Target, a RING-type domain-containing protein from Panagrolaimidae: MPDCQLVTCGICYDEMEAKKGVATVECGHIFDKECMEQYVEHARQQIQMRYHDTDDEDRPQLEMRVPCPICRTPLEDDQFESPEKH
Starting binder, a nanobody of 126 residues: QVQLQESGGGLVQAGGSLRLSCAASGNISNINARGWYRQAPGKERELVASINSISMTKYADSVKGRFTISRDNAKNTVYLQMNSLKPEDTAVYYCAAASLDNYLRPRIREGEVNYWGQGTQVTVSS

Folding the sequences together gives this model.
């Protein structure tokens, strides 16, 4: 029998079924999948623009990982899991 | 301080399309979210679509895949492209603008709206 678990998105603050959310492995923050996908796409575009606007000698110092919207912890690709698993 | 002017409403047959526009004027520097609400007779006003300053969006489930919100920053205008219209889309559509506490938030809750347009009628006939 499925459990109906509600969680709150750290971006839009809406409650949602946990299966519609993702949790960051690195910091455990929870987001609506749609909100997180849109945020990540925006963040990656900003990171790429900053990279292209940065002199070659300074580029190795840039953080290229997307930061968590809540705590700014750099997030690795594919390090998301269902809030239900815990 | 901020004025919102809707346009583009009207009568259309089911399956048709309309595009609503909402031009903003005045002191809009603090506005970080825009959107559309609608109210059908005898029903509560509901969010249709919302967009924030970084183009994150939120849609009502009933319009996903059919409606698209967008904005043109040069004209201070937001649009609602409404495709595959159904009779249940018949309502007065209200433009909304807000200064939300976090610019990443894609949804304007009704109580957070700072400025409303006067509304434009959309009627979808069978």
């Amino acid at each position: 029998m499925p459990d109906c678990q509600l969680v709150t998105c750290g971006i839009c603050y809406d409650e949602m079924e946990a299966k519609k959310g993702v949790a960051t492995v690195e910091c455990g923050h929870i987001f609506d999948k749609e909100c997180m996908e849109q945020y990540v796409e925006h963040a990656r575009q900003q990171i790429q623009m900053r990279y292209h606007d940065t002199d070659d000698e300074d580029r190795p110092q840039l953080e290229m990982r997307v930061p968590c919207p809540i705590c700014r912890t750099p997030l690795e690709d594919d390090q998301f899991e269902s809030p239900e698993k815990h | 301080q901020v004025q919102l002017q809707e346009s583009g409403g009207g009568l259309v047959q089911a399956g048709g399309s309309l595009r609503l526009s909402c031009a903003a004027s005045g002191n809009i520097s603090n506005i970080n979210a825009r959107g559309w609400y609608r109210q059908a007779p005898g029903k509560e006003r509901e969010l249709v679509a919302s967009i924030n300053s970084i183009s994150m969006t939120k849609y009502a489930d009933s319009v996903k895949g059919r409606f698209t919100i967008s904005r043109d920053n040069a004209k201070n205008t937001v649009y609602l492209q409404m495709n595959s219209l159904k009779p249940e889309d018949t309502a007065v559509y209200y433009c909304a603008a807000a200064s939300l506490d976090n610019y990443l938030r894609p949804r304007i809750r009704e109580g957070e709206v700072n400025y409303w347009g006067q509304g434009t009628q959309v009627t979808v006939s069978s």

Residues in both chains are numbered sequentially, so the binder's numbers do not follow an antibody numbering scheme. RING domains are compact, zinc-binding folds, many of which act in ubiquitin transfer. The structures and the effects of every replacement were computed, and none was measured by experiment.

The modelled site on the target combined a greasy surface with a cluster of acids. Cys35, Gln38, Tyr39 and His42 lay on a helix together with Glu34; Tyr13, Asp14 and Asp32 lay in strands, and Cys12 in a loop. The binder approached with two loops. From CDR2, Ile54 rested on target His42, Met56 covered Cys35, Gln38 and Tyr39, Thr57 hydrogen-bonded to Gln38 through both its backbone and its side chain, and Lys58 formed a salt bridge with Asp32. Framework Lys64 paired with Glu34. From CDR3, Leu104 lay against Tyr39, Arg105 against Tyr13 and Pro106 against Cys12, while Arg107 and Arg109 both formed salt bridges with Asp14.

## Step 1: M56I

The first replacement exchanged one hydrophobic CDR2 side chain for another. Met56 of the binder had been in contact with target residues Cys35, Gln38 and Tyr39. With M56I, the binder was predicted to bind the target far less avidly, and Met56 was retained. The model gave no reliable placement for Ile56. Isoleucine is as greasy as methionine but shorter and branched, so the loss probably reflects shape rather than polarity.

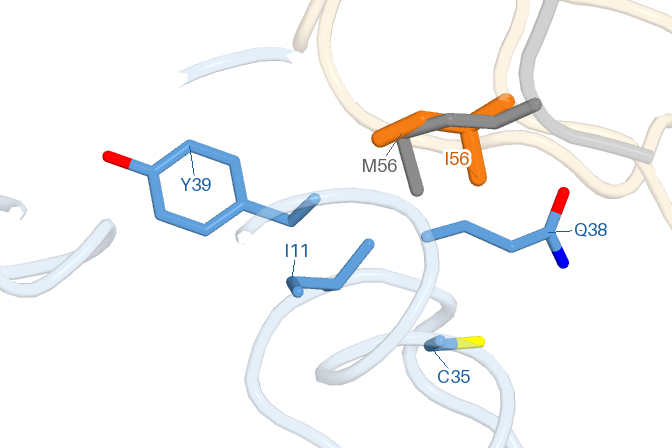
M56I, with the old side chain in gray, the new one in orange and target residues Ile11, Cys35, Gln38 and Tyr39 in blue. Throughout, dashed lines are the polar contacts of just the one model drawn; the text goes by what most predictions agree on, which may be fewer bonds.

## Step 2: K58R

Lys58, also in CDR2, had formed a salt bridge with target Asp32. The replacement kept its positive charge on a larger head group. The K58R variant was predicted to bind the target about as well as the parent sequence, which was left unchanged. Arg58 paired with Asp14 instead of Asp32, and the binder's Pro106 gained a contact with Cys35. With acids on either side, the site can plausibly satisfy a basic residue here in more than one way.

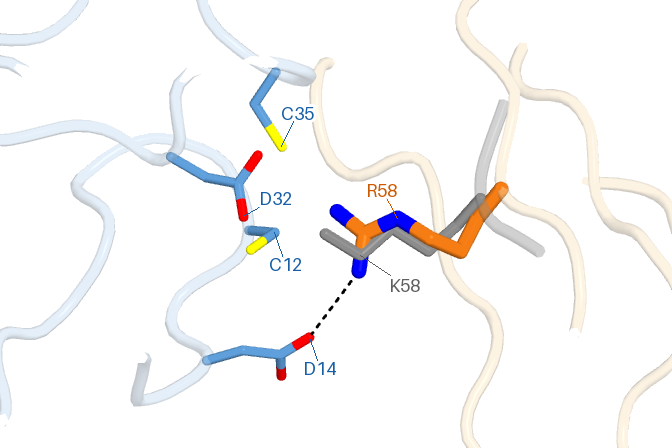
K58R beside target residues Cys12, Asp14, Asp32 and Cys35.

## Step 3: L104E

Leu104 in CDR3 had rested against the ring of target Tyr39. The replacement put a negatively charged side chain in its place. The L104E mutant was classified, by prediction, as strongly affinity-reducing, and Leu104 stayed. No dependable position was found for Glu104. A charged carboxylate is a poor substitute for a greasy side chain against an aromatic ring, which is the likely reason for the loss.

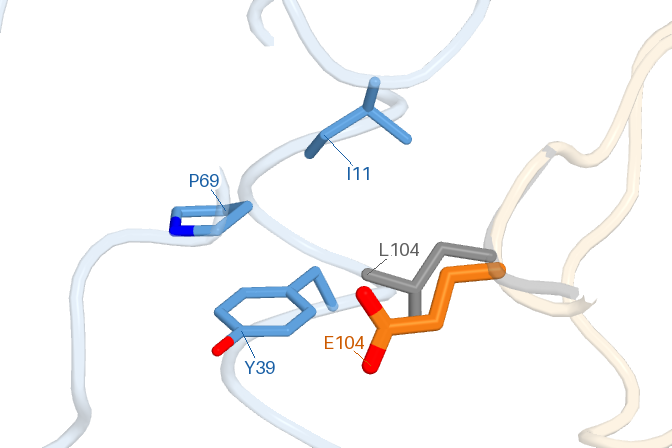
L104E beside target residues Ile11, Tyr39 and Pro69.

## Step 4: R109F

Arg109, near the end of CDR3, had formed a salt bridge with target Asp14, and its side chain had hydrogen-bonded to the backbone of Tyr13. The replacement gave up both for an uncharged aromatic ring. As long as R109F was included, the binder was predicted to outbind the parent sequence by a plain margin, so Phe109 was carried forward. The new ring lay against Tyr13. Lys58 gained a contact with Asp14, while Met56 lost its contact with Cys35. Aromatic contact with Tyr13 may be worth more here than the polar bonds it replaced, particularly as Arg107 still supplied a positive charge near Asp14.

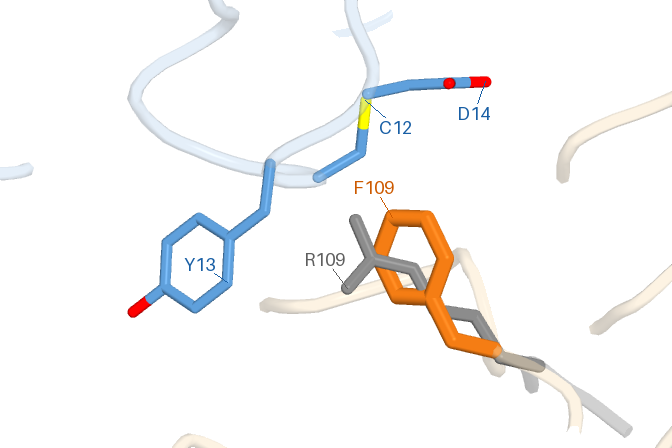
R109F beside target residues Cys12, Tyr13 and Asp14.

## Step 5: F109Y

The next replacement added a single hydroxyl group to the Phe109 ring, which had been resting on target Tyr13. With F109Y, the predicted hold of the binder on the target loosened greatly, and Phe109 was kept. The side chain of Tyr109 hydrogen-bonded to the backbone of Tyr13 and also to Asp14, whereas Lys58 lost its contact with Asp14. The added hydrogen bonds would not by themselves suggest so large a loss. One possibility is that the polar hydroxyl is costly to accommodate where a plain ring had fitted.

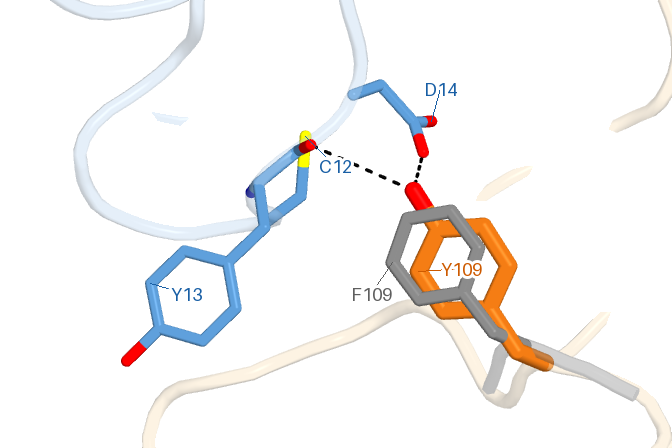
F109Y beside target residues Cys12, Tyr13 and Asp14.

## Step 6: M56E

Attention returned to Met56, which in the parent sequence now touched target residues Gln38 and Tyr39. The replacement was negatively charged. With M56E, the binder was expected to bind the target far less avidly, and Met56 again remained. Glu56 could not be placed with any certainty. The negative charge probably suits neither the ring of Tyr39 nor a site that already contains Glu34 and Asp32.

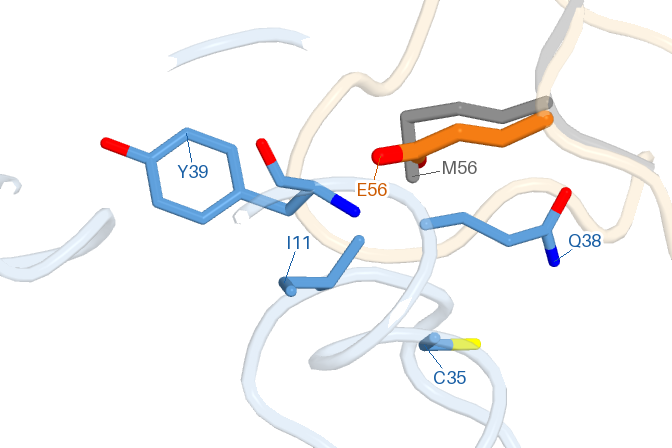
M56E, laid onto the pose of the earlier design, beside target residues Ile11, Cys35, Gln38 and Tyr39.

## Step 7: S99E

Ser99 sits at the start of CDR3 and had made no lasting contact with the target. The replacement introduced a larger, acidic side chain. The S99E variant was predicted to bind the target plainly worse than the parent sequence, and Ser99 was kept. Glu99 made no lasting contact either, although Lys58 gained one with Cys12. The contacts do not explain the loss; an added negative charge facing a largely acidic site may contribute to it from a distance.

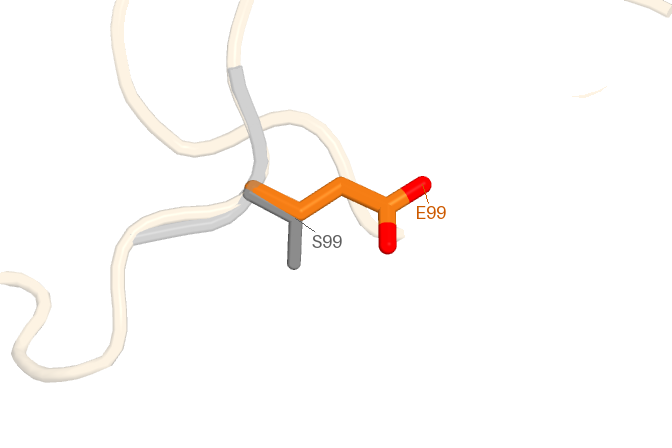
S99E, with no target residue close enough to be drawn.

## Step 8: R105L

Arg105 in CDR3 had lain along target Tyr13. The replacement was hydrophobic, shorter and uncharged. The R105L mutant was classified, by prediction, as strongly affinity-reducing, and the parent sequence stood. The modelling left the position of Leu105 unresolved. Leucine lacks both the reach and the positive charge of arginine, and either could matter beside Tyr13 and the nearby acids.

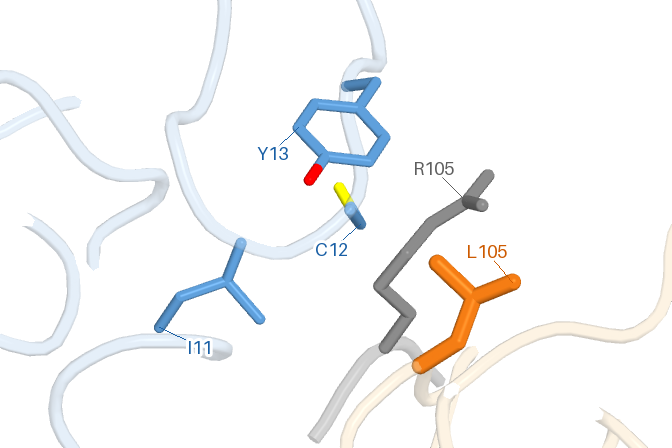
R105L beside target residues Ile11, Cys12 and Tyr13.

## Step 9: P106N

Pro106, at the tip of CDR3, had rested on target residues Ile11 and Cys12. The replacement was of modest size but polar. As long as P106N was included, the binder was predicted to outbind the parent sequence plainly, and Asn106 joined Phe109 in the sequence carried forward. Asn106 itself made only light, passing contact with Ile11, Cys12, Cys35 and Gln38. Elsewhere, Phe109 gained a contact with Asp14, and Lys58 exchanged its contact with Asp14 for one with Cys12. The direct contacts became weaker, so they do not account for the gain; a small readjustment of neighbouring residues is a possible cause.

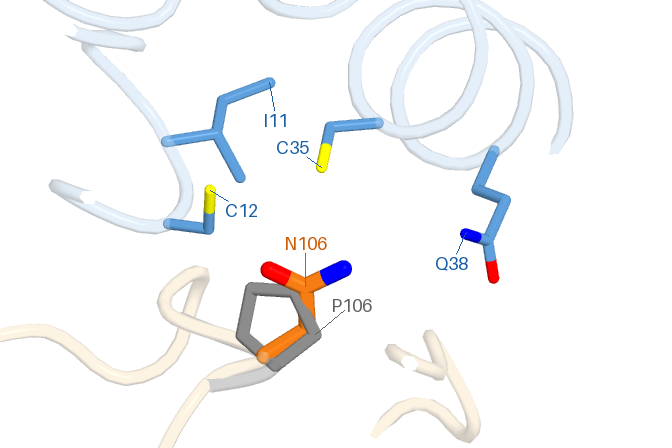
P106N beside target residues Ile11, Cys12, Cys35 and Gln38.

## Step 10: L104F

Leu104 still lay against target Tyr39. This replacement kept the position hydrophobic but made it aromatic and larger. With L104F, the predicted hold of the binder on the target was essentially unchanged, and Leu104 was retained. Phe104 reached Ile11 and Pro69 as well as Tyr39, and the binder's Asn102 gained a hydrogen bond to Tyr13. The extra contacts brought no predicted advantage, but the position evidently tolerated a bulkier greasy side chain.

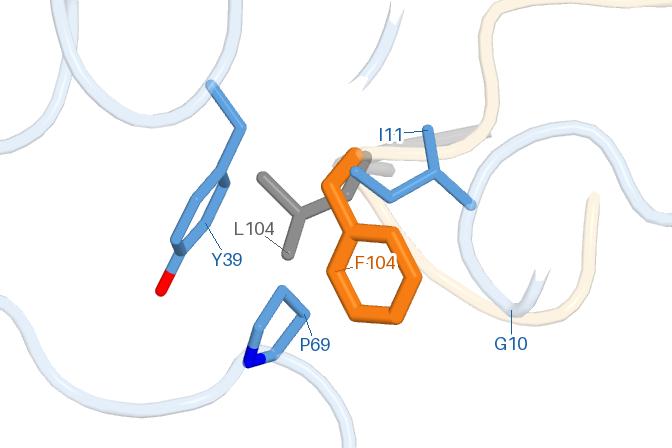
L104F beside target residues Gly10, Ile11, Tyr39 and Pro69.

## Step 11: N106F

Asn106 had touched target residues Ile11, Cys12, Cys35 and Gln38 only lightly. The replacement filled the position with a large aromatic ring. With N106F, the binder was predicted to bind the target far less avidly, and Asn106 was kept. Phe106 had no trustworthy modelled position. The ring is probably too bulky for this part of the interface, despite the hydrophobic residues nearby.

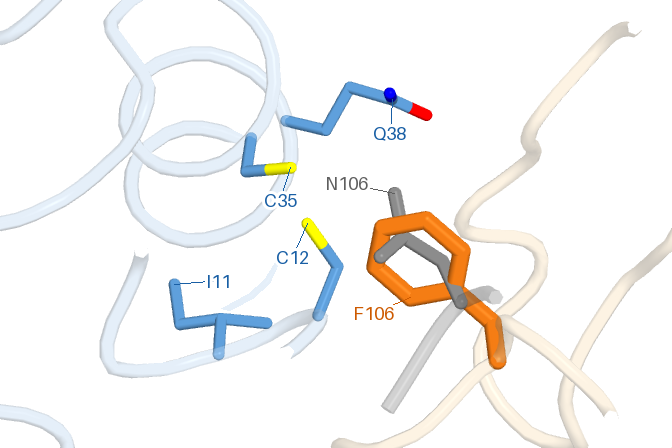
N106F beside target residues Ile11, Cys12, Cys35 and Gln38.

## Step 12: F109R

Phe109 now rested on both Tyr13 and Asp14 of the target. The replacement restored the arginine of the starting binder, this time with Asn106 present. The F109R variant was predicted to bind the target plainly worse, and Phe109 remained. Arg109 lay against Tyr13 and its side chain hydrogen-bonded to that residue's backbone, but no salt bridge with Asp14 returned. Arg107 gained a further contact with Asp14, and Lys58 lost Cys12. The aromatic ring thus appeared preferable to arginine with either residue at position 106.

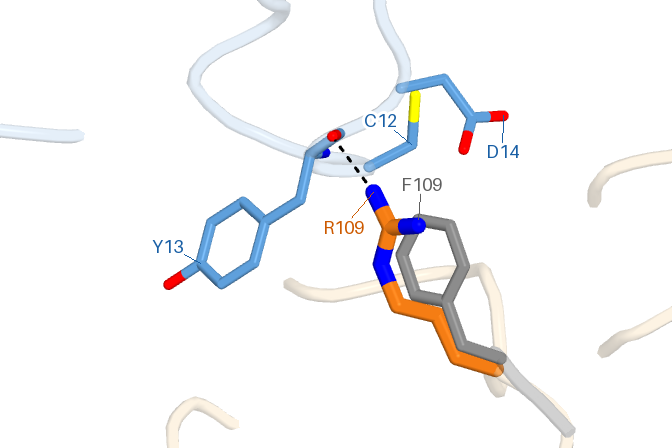
F109R beside target residues Cys12, Tyr13 and Asp14.

## Step 13: R105V

Arg105 was again in contact with target Tyr13. The replacement was a small, branched hydrophobic residue. The R105V mutant was classified, by prediction, as strongly affinity-reducing, and Arg105 stayed. Val105 still touched Tyr13, but the surroundings shifted: Lys58 moved its salt bridge from Asp32 to Asp14, Met56 exchanged Gln38 for Ile11, and Phe109 lost Asp14. Contact with Tyr13 was therefore not sufficient, and the lost length or charge of arginine is the likelier cause.

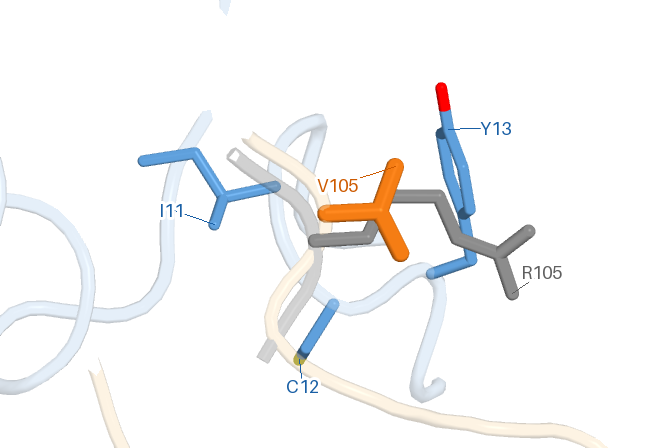
R105V beside target residues Ile11, Cys12 and Tyr13.

## Step 14: R105T

The same arginine, still resting on target Tyr13, was then exchanged for a short polar residue. As long as R105T was included, the binder was predicted to underperform the parent sequence by a wide margin, and the replacement was not adopted. The side chain of Thr105 hydrogen-bonded to the backbone of Ile11. Lys58 gained a salt bridge with Asp14 and Asn102 a hydrogen bond to Tyr13, while Phe109 lost Asp14. These polar gains evidently did not compensate, which again suggests a need for the longer, charged side chain.

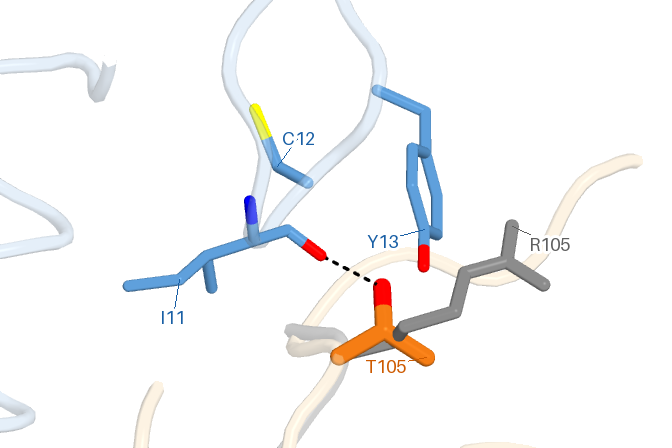
R105T beside target residues Ile11, Cys12 and Tyr13.

## Step 15: M56Y

Met56 had continued to cover target residues Gln38 and Tyr39. The replacement was a large aromatic residue with a hydroxyl group. With M56Y, the predicted hold of the binder on the target loosened greatly, and Met56 was retained. Tyr56 kept both contacts and added His42, so the contacts do not explain the result. The larger, rigid ring may simply fit less well than flexible methionine.

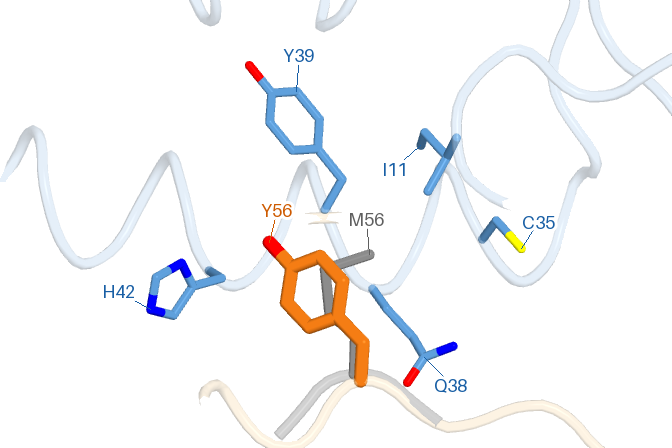
M56Y beside target residues Ile11, Cys35, Gln38, Tyr39 and His42.

## Step 16: N106M

Asn106, with its light contacts to Ile11, Cys12, Cys35 and Gln38 of the target, was exchanged for a longer, flexible hydrophobic residue. With N106M, the binder was predicted to bind the target far less avidly, and Asn106 was kept. Met106 could not be positioned reliably. As with phenylalanine, a large greasy side chain seemed unsuited to this position.

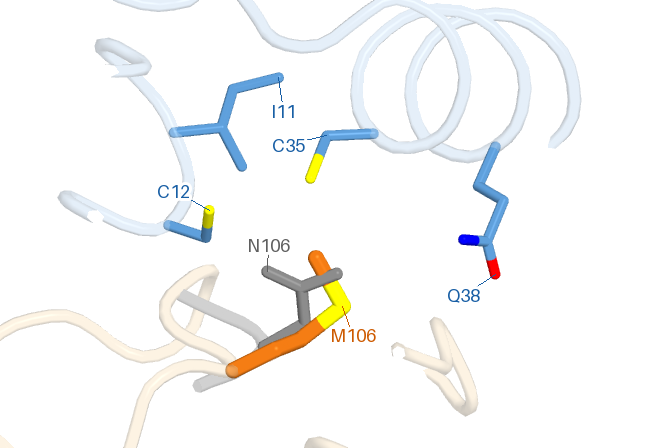
N106M beside target residues Ile11, Cys12, Cys35 and Gln38.

## The resulting binder and what the site favors

The best predicted sequence was the one reached at step 9, carrying R109F + P106N: QVQLQESGGGLVQAGGSLRLSCAASGNISNINARGWYRQAPGKERELVASINSISMTKYADSVKGRFTISRDNAKNTVYLQMNSLKPEDTAVYYCAAASLDNYLRNRIFEGEVNYWGQGTQVTVSS

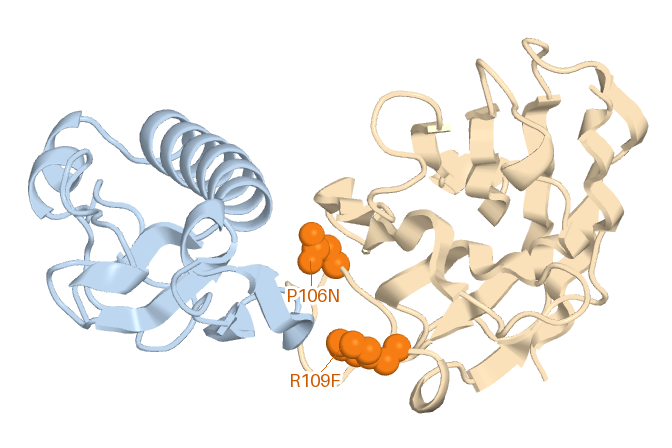
The whole complex, with the target in pale blue, the binder in pale orange and the side chains that differ from the starting binder as orange spheres.

This binder was predicted to bind far better than the starting one, and its interface was modelled with confidence. Whether it binds in reality remains unknown.

The predictions favor a binder that sets hydrophobic side chains against the target's helix and basic ones against its acids. Position 56 favored methionine, over Gln38 and Tyr39; isoleucine, glutamate and tyrosine were all predicted to be far worse, so neither greasiness nor added contact was enough. Position 104 favored a hydrophobic residue against Tyr39, with leucine and phenylalanine about equal and glutamate strongly disfavored.

Among the basic residues, position 58 accepted lysine or arginine, paired with Asp32 or Asp14. Position 105 favored arginine against Tyr13, since leucine, valine and threonine all fell far behind. Arg107 with Asp14, Lys64 with Glu34 and Asp61 with Lys20 completed the modelled salt bridges, although none of these three binder positions was varied.

Position 109 favored phenylalanine over arginine and tyrosine, which suggests a plain aromatic ring beside Tyr13. Position 106 favored asparagine over proline, and large hydrophobic residues there were best avoided; the reason for asparagine's advantage is unclear, and it was tested only with Phe109 present. Added acids are also best avoided: glutamate was predicted to be harmful at all three positions where it was tried, 56, 99 and 104. Finally, a new hydrogen bond or a wider contact was a poor guide by itself, as F109Y, R105T and M56Y showed.